Edits to a nanobody directed at a halobacterial output domain

An arginine projects from a β-strand of the target, a halobacterial output domain-containing protein from Natrialbaceae, beside a patch of nonpolar side chains. The binder is a 121-residue nanobody (VHH). All structures and binding effects described here come from computation, and none is an experimental finding.

Target sequence: MHPALATALDRIAARKGCAPTALPPLYEAVDPEALAAVLESNPDVTVRFEYAGYRVVLGPGPDEVGVIDSRG

Starting nanobody: QVQLVESGGGLVQAGGSLRLSCAASGFTGRIEEVYWYRQAPGKEREWVAAINMGSGSTRYADSVKGRFTISRDNAKNTVYLQMNSLKPEDTAVYYCNVDVPGRGGYTEAYWGQGTQVTVSA

The two are predicted to dock like this:
Amino acid sequence: MHPALATALDRIAARKGCAPTALPPLYEAVDPEALAAVLESNPDVTVRFEYAGYRVVLGPGPDEVGVIDSRG
Amino acid sequence: QVQLVESGGGLVQAGGSLRLSCAASGFTGRIEEVYWYRQAPGKEREWVAAINMGSGSTRYADSVKGRFTISRDNAKNTVYLQMNSLKPEDTAVYYCNVDVPGRGGYTEAYWGQGTQVTVSA
């Protein structure tokens, strides 16, 4: 799993008060392999998707990880 | 060519108002959501507000609720941030950021160059 994505999942689990393994299946929100390929091929890219009630923001660069409440 | 242009920043006294604009051009896909972020010197970039360009639904960070209003003009692909009751802690470079549909259930995001807002005590 791409490190930025793993970080995002850890943060979401912490905010929900659960183990990362209790989160909804990631593949229902994104294709993790396609996402990793985009992040690895272009250091200037930012990727966003909705997951588990959050907006996940990855990039630019491997250390940029954001988790934003996407709903009210 | 894709362009995002923020404008409307400036210097204002505490309690004053500014209106920022984010004009988007050159996008071939539909812009889904537009965000305002800000970054003060020495701090991490902070989300401020969002608007869904389709539904018009808006969201705000707690630090700006009741003071800032995000709005849109879909005909111009332009988003505004009305900032009232400004405080020195609102001093930052404000960036607009747009989401465009990508592949695999994710979006690609584009950033503007930023516009400086300075609030003096």
């Amino acid at each position: 799993m791409h490190p930025a994505l793993a970080t995002a999942l850890d943060r979401i689990a912490a905010r929900k008060g659960c183990a990362p393994t209790a989160l909804p299946p990631l593949y229902e929100a994104v294709d993790p392999e396609a996402l990793a390929a985009v992040l690895e091929s272009n250091p200037d890219v930012t990727v966003r998707f909705e997951y588990a009630g959050y907006r996940v923001v990855l990039g630019p660069g491997p250390d940029e990880v954001g988790v934003i409440d996407s709903r009210g | 060519q894709v362009q995002l242009v923020e404008s409307g920043g400036g210097l204002v006294q505490a309690g004053g108002s500014l209106r920022l604009s984010c004009a988007a051009s050159g996008f071939t896909g539909r812009i889904e959501e537009v965000y305002w972020y800000r970054q003060a010197p020495g701090k991490e970039r902070e989300w401020v507000a969002a608007i869904n360009m389709g539904s018009g639904s808006t969201r705000y960070a707690d630090s700006v609720k009741g003071r800032f209003t995000i709005s849109r003009d879909n005909a111009k692909n332009t988003v505004y941030l009305q900032m009232n009751s400004l405080k020195p802690e609102d001093t930052a470079v404000y960036y607009c950021n747009v989401d465009v549909p990508g592949r695999g259930g994710y979006t690609e995001a584009y950033w503007g160059q930023g516009t400086q807002v300075t609030v003096s005590a």

Numbering is sequential along each chain and follows no antibody scheme. Target residues are labelled as such; all others are the binder's.

In the starting model, CDR3 runs alongside the target strand, with backbone hydrogen bonds from Thr107 to target Arg48 and from Ala109 to target Thr46. Gly104 bonds similarly to target Asp31, and Tyr106 rests on nonpolar side chains. Asp99 forms salt bridges with target Arg48 and Arg55, the latter also engaged by Glu33 and Tyr35 of CDR1. Each mutant is made from, and compared with, the working design, the best so far.

(1) The CDR3 mutant D99W, G105A, T107V scores below the starting design and has no reliable pose. Tryptophan cannot form the salt bridges of Asp99, alanine adds a methyl where Gly105 grazes the target, and valine lacks the hydroxyl of Thr107. Any of these could contribute, and none is kept.

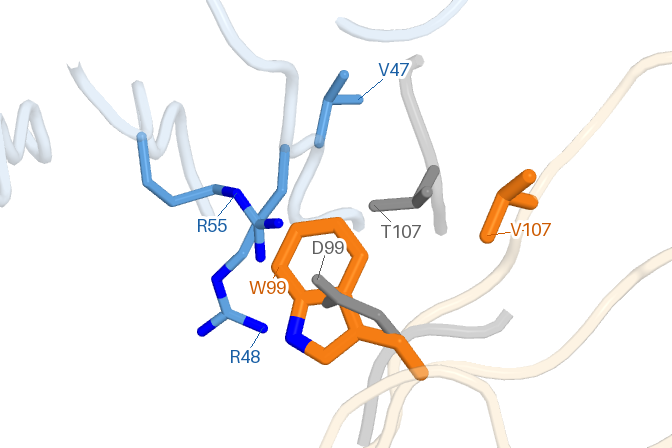
D99W and T107V, overlaid on the earlier pose near target Val47, Arg48 and Arg55, with old side chains gray, new ones orange and target residues blue. Only one of the repeated predictions is pictured each time, with dashes for its possible hydrogen bonds; the text counts only contacts that most of the models share.

(2) R59K in CDR2, with N97D and D99Q in CDR3, is predicted to bind worse and is discarded. Arg59 only brushes the target, whereas Asn97 hydrogen-bonds to target Arg48. The edits move a negative charge from position 99 to 97, where it may meet the arginines less well, but the model is too uncertain to show this.

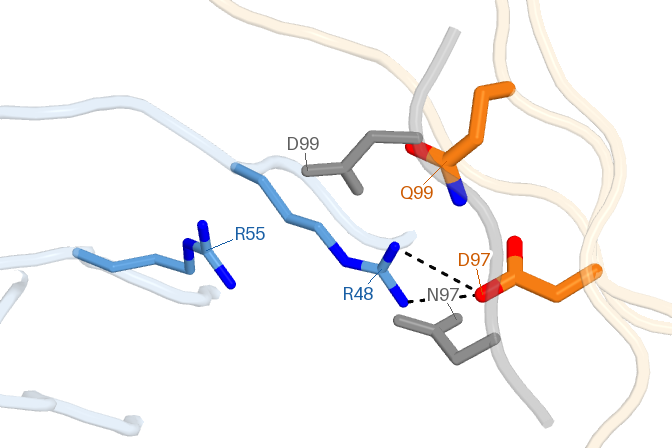
D99Q and N97D with target Arg48 and Arg55.

(3) V98G, D99G and Y106F together come out ahead in the prediction and become the working design. Tyr106 lay against target Val38, Val47 and Phe49; phenylalanine keeps these and adds target Val30, Ala34 and Leu35. Both glycines merely graze target Arg48, and the salt bridges of Asp99 and Glu33 disappear, while Tyr35 and framework Trp47 gain packing. Fuller burial of a ring without a hydroxyl plausibly outweighs the lost charge pairs, although no edit is isolated here.

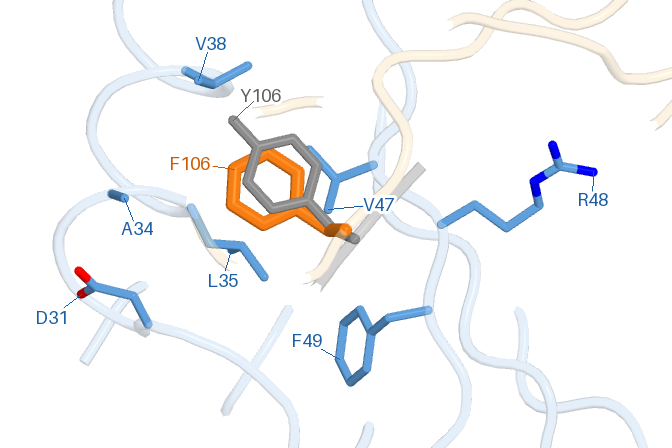
Y106F among target Ala34, Leu35, Val38, Val47 and Phe49.

(4) G104V, F106M and Y110H score far below the working design, which stands. No dependable pose emerges. Valine may constrain the backbone that bonds to target Asp31, and methionine replaces a rigid ring with a flexible chain. Histidine may not reproduce Tyr110's hydrogen bond to target Asn42 or its packing on target Asp44 and Val45.

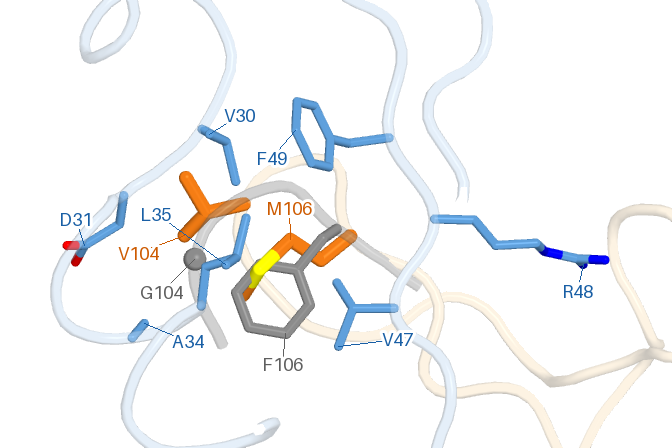
F106M and G104V near target Val30, Asp31, Leu35 and Phe49.

(5) V34T in CDR1, with G99D and A109S, is favored by the calculation and carried forward. Asp99 regains its salt bridge to target Arg48, Ser109 keeps the backbone bond to target Thr46, and position 34 has no steady contact before or after. The pose shifts: Tyr110 packs against target Asn42 and Trp111 gains a backbone bond to target Asp44, while Tyr35 and Trp47 lose their packing. The restored charge pair is a plausible but unproven source of the gain.

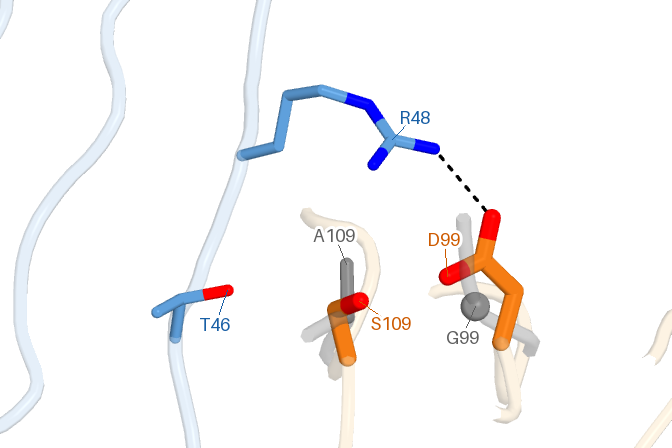
A109S and G99D with target Thr46 and Arg48.

(6) The calculation strongly disfavors G105K, T107F and S109F, and they are dropped. Gly105 sits close to target Ala29, Val30 and Phe49, and positions 107 and 109 pair with the target strand. Large side chains may crowd this close approach, and the mutant cannot be placed with confidence.

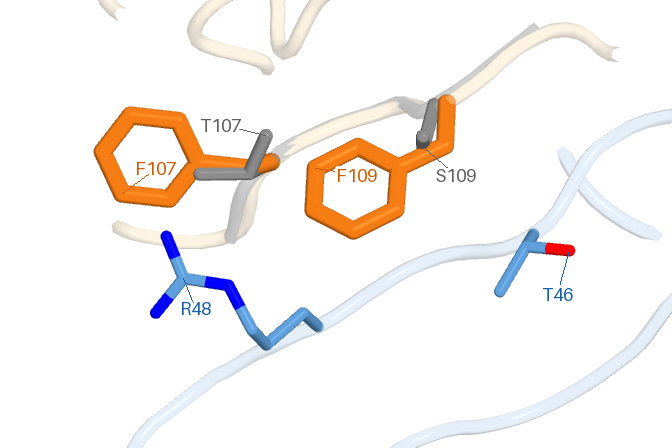
S109F and T107F beside target Thr46 and Arg48.

(7) G104N, T107K and S109Q are predicted to bind much worse and are not retained. All three replace residues that make backbone bonds to the target, and no credible pose remains. Lysine also brings positive charge to a position that rested on target Arg48, so repulsion may contribute.

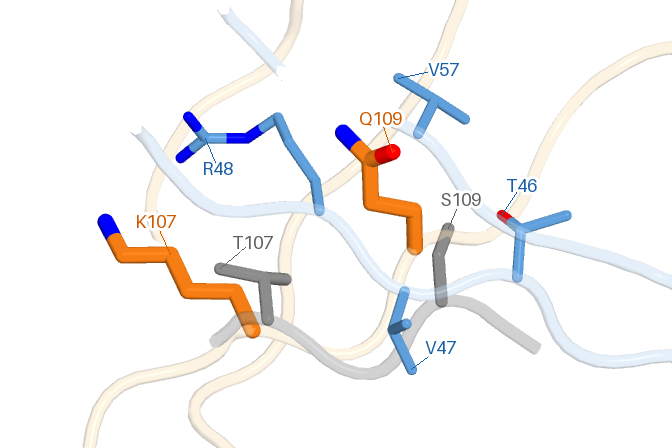
T107K and S109Q near target Thr46, Val47, Arg48 and Val57.

(8) T107S alone falls far behind in the prediction, so threonine stays. Thr107 both bonds to the backbone of target Arg48 and packs against that residue. Serine keeps the hydroxyl but loses the methyl, and the pose becomes uncertain. This suggests a need for nonpolar bulk or for β-branching, which favors an extended backbone.

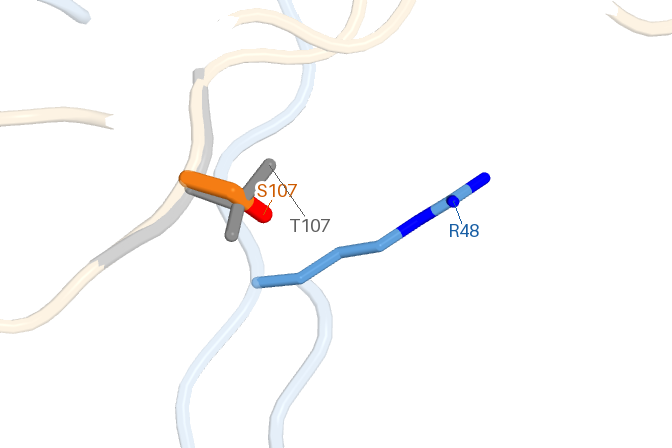
T107S beside target Arg48.

(9) P101A, T107I and E108A score above the working design and replace it. Ile107 preserves the backbone bond and packing with target Arg48, so a hydroxyl is dispensable here. Glu108 leaned on target Val38, whereas alanine only skims that residue and the strand; position 101 has no steady contact either way. Phe106 loses target Val30, and Trp111 its backbone bond. Isoleucine may cover the arginine's aliphatic stem better, and removing a charge beside valine may help, but the effects are not separated.

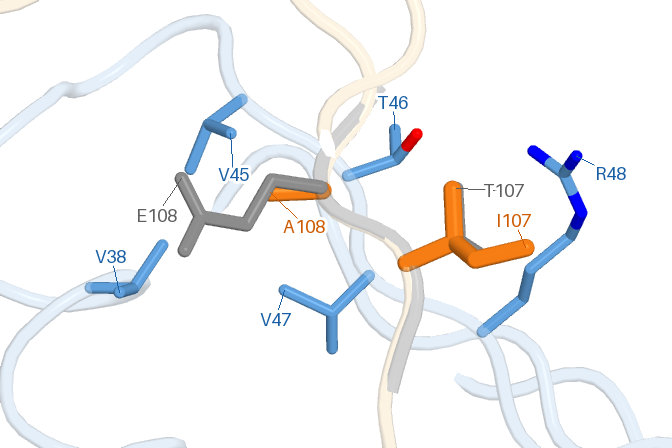
T107I and E108A with target Val38, Val45, Thr46, Val47 and Arg48.

(10) F106L, I107V and Y110L are predicted to bind far worse, leaving the working design unchanged. Each side chain is nonpolar but smaller than its predecessor, and the pose is no longer reliable. The binder may underfill the patch around target Val47 and cover less of target Arg48 and Val45.

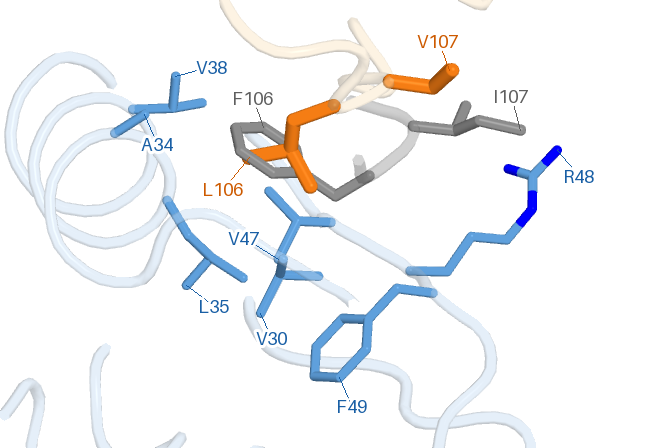
F106L and I107V, overlaid on the earlier pose near target Leu35, Val38, Val47, Arg48 and Phe49.

(11) D99T, G104D and Y110R score well below the working design and are set aside, with no trustworthy pose. Threonine gives up the salt bridge to target Arg48, aspartate brings a like charge toward target Asp31, and arginine replaces the ring lying on target Asn42 and Val45. Which matters most is unresolved.

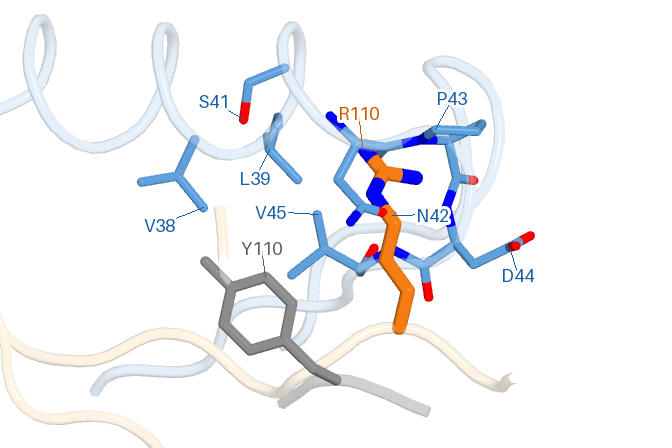
Y110R, overlaid on the earlier pose near target Val38, Asn42, Asp44 and Val45.

(12) G104A, A108L and S109R are heavily disfavored by the calculation and are not kept. Each enlarges a small residue close to the target, and the model finds no convincing placement. Leucine may not fit between target Val38 and the strand, and Arg109 could repel target Arg48.

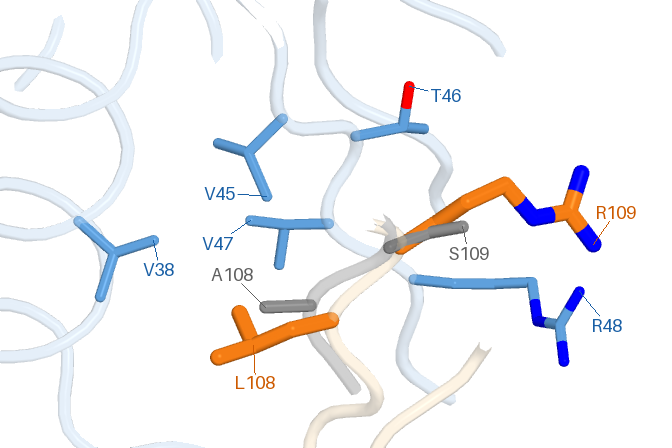
S109R and A108L near target Val38, Thr46, Val47 and Arg48.

(13) The single edit I107D comes out far behind in the prediction and is rejected. An acid beside target Arg48 might seem complementary, yet no dependable pose results. Aspartate offers little nonpolar surface and is a poor strand former, so packing and backbone shape appear to matter more than charge here.

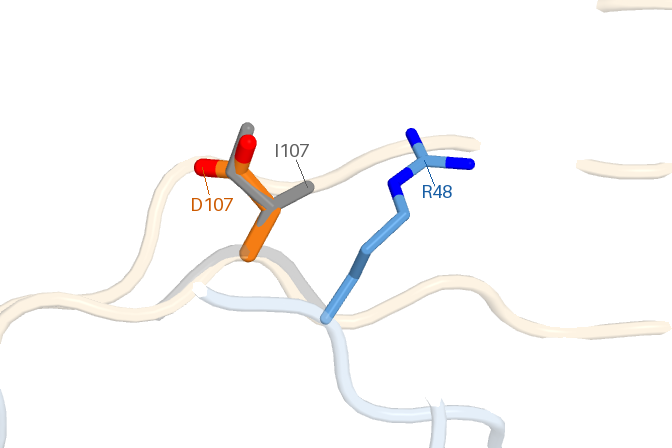
I107D beside target Arg48.

(14) F106D, I107E and S109L score far below the working design, which is retained. Acids replace the ring in the nonpolar patch and the isoleucine on target Arg48, while leucine adds bulk opposite target Thr46. The pose is undetermined, but burying a carboxylate among nonpolar residues would be costly.

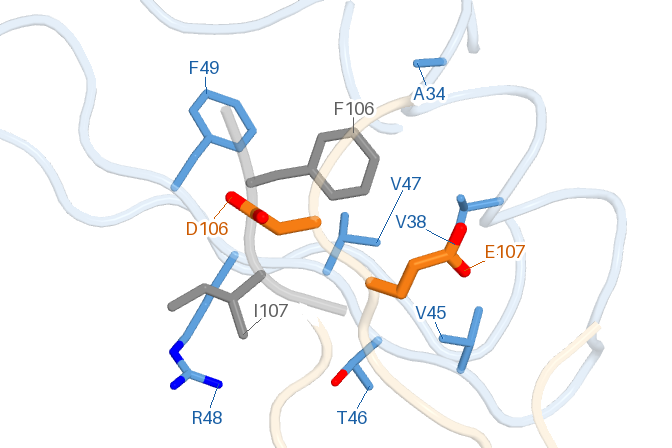
F106D and I107E, overlaid on the earlier pose near target Ala34, Val38, Val47, Arg48 and Phe49.

(15) G98V, which restores the starting residue, is predicted to bind better and enters the working design. Neither residue has a steady target contact, so contacts do not explain the gain. Valine may stiffen the base of CDR3 and help hold the loop in shape.

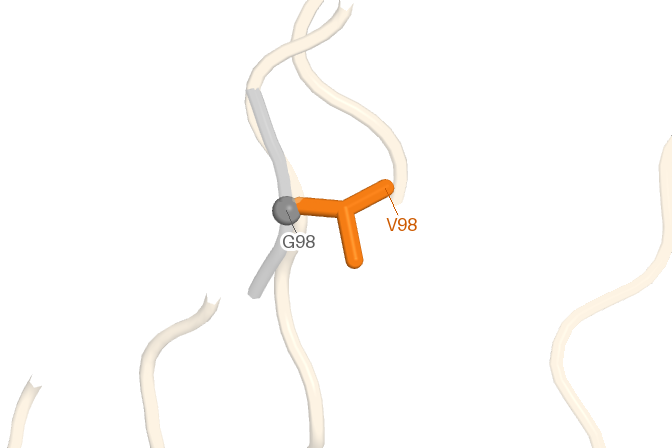
G98V, with no target residue near enough to be drawn.

(16) G104R, F106W and Y110H come out well behind in the prediction and are dropped. Arginine removes the flexibility of the glycine bonded to target Asp31, tryptophan may overfill the space Phe106 occupies, and histidine offers less surface to target Val45. With no reliable pose, these remain conjectures.

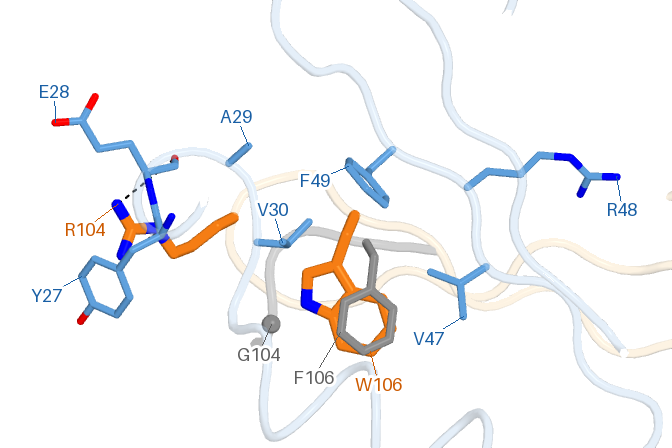
F106W and G104R near target Tyr27, Glu28, Val30 and Phe49.

(17) F106Y alone scores far below the working design, so phenylalanine stays. Tyrosine still contacts target Ala34, Leu35, Val38 and Val47, but no longer packs against target Phe49. The added hydroxyl probably suits these nonpolar surroundings poorly, which supports a role for Y106F in mutant 3.

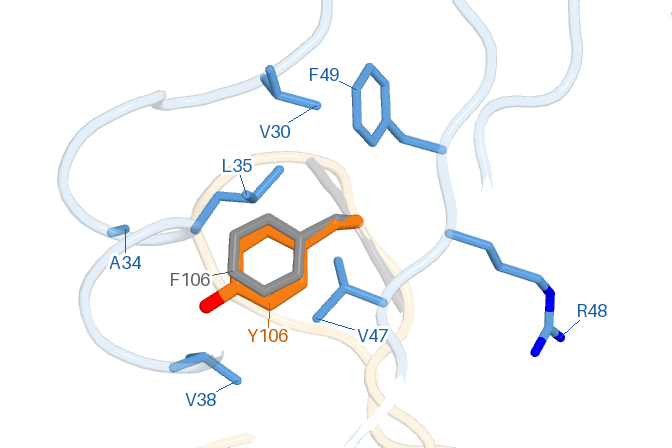
F106Y among target Ala34, Leu35, Val38, Val47 and Phe49.

(18) R30P in CDR1, with A101P and S109D, is strongly disfavored by the calculation and not adopted. Asp109 keeps the backbone bond to target Thr46 and adds a salt bridge to target Arg48, while positions 30 and 101 remain without steady contacts. The contacts do not account for the loss; the prolines may alter loop shape, though Pro101 was present in earlier working designs.

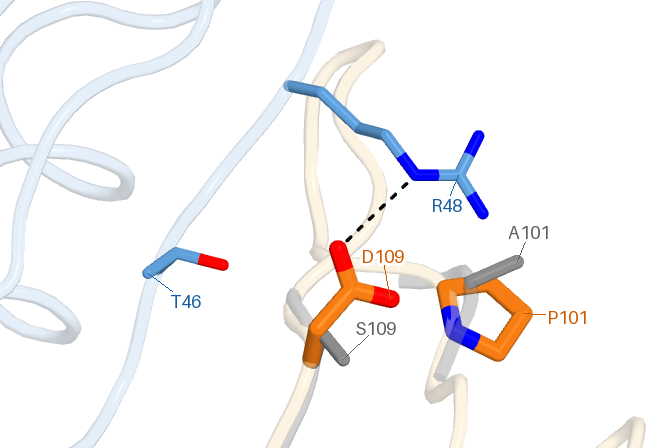
S109D and A101P with target Thr46 and Arg48.

(19) G105Y, F106L and Y110N are predicted to bind much worse and are discarded. Tyrosine adds bulk where glycine skims target Ala29, Val30 and Phe49, while the other edits remove the rings from the nonpolar patch and from target Asn42 and Val45. Crowding and lost packing could both explain why no clear pose emerges.

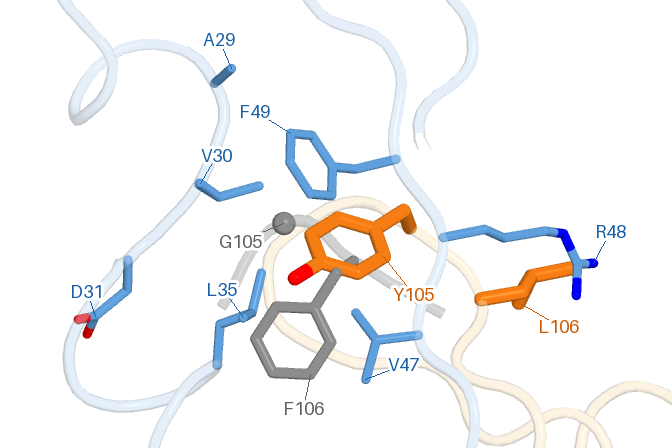
F106L and G105Y, overlaid on the earlier pose near target Ala29, Val30, Leu35, Val47 and Phe49.

The best design overall is mutant 15, which carries V34T, P101A, Y106F, T107I, E108A and A109S. It is predicted to bind far better than the starting design, and its interface is modelled with confidence.

Final nanobody: QVQLVESGGGLVQAGGSLRLSCAASGFTGRIEETYWYRQAPGKEREWVAAINMGSGSTRYADSVKGRFTISRDNAKNTVYLQMNSLKPEDTAVYYCNVDVAGRGGFIASYWGQGTQVTVSA

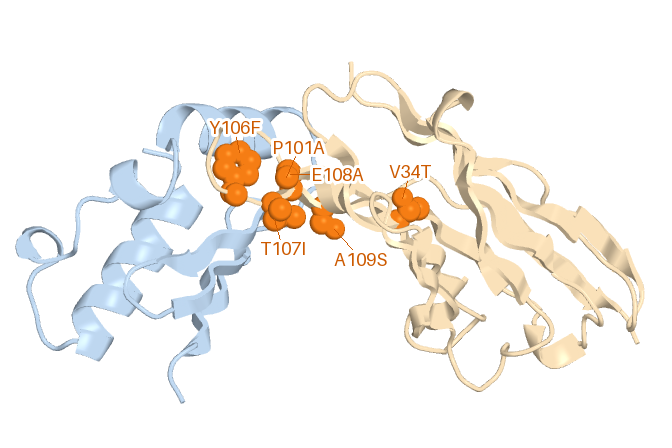
The final complex, with the target pale blue, the binder pale orange and side chains that differ from the start as orange spheres.

For this target, the predictions favor a CDR3 that pairs with the strand through backbone bonds from position 107 to target Arg48 and from 109 to target Thr46, with Gly104 bonded to target Asp31. Position 106 is best served by phenylalanine, against target Ala34, Leu35, Val38, Val47 and Phe49. Position 107 suits isoleucine or threonine, β-branched residues that pack on target Arg48, and valine is preferred to glycine at 98, away from the interface. The favored design also has Asp99 paired with target Arg48, Tyr110 on target Asn42 and Val45, and small residues at 104, 105, 108 and 109, though these were only varied alongside other edits.

The clearest things to avoid are a hydroxyl on the ring at 106 and serine or aspartate at 107. Combinations that enlarge the small positions or replace Tyr110 also fare poorly in the predictions, and an extra salt bridge to target Arg48 does not guarantee a computed gain.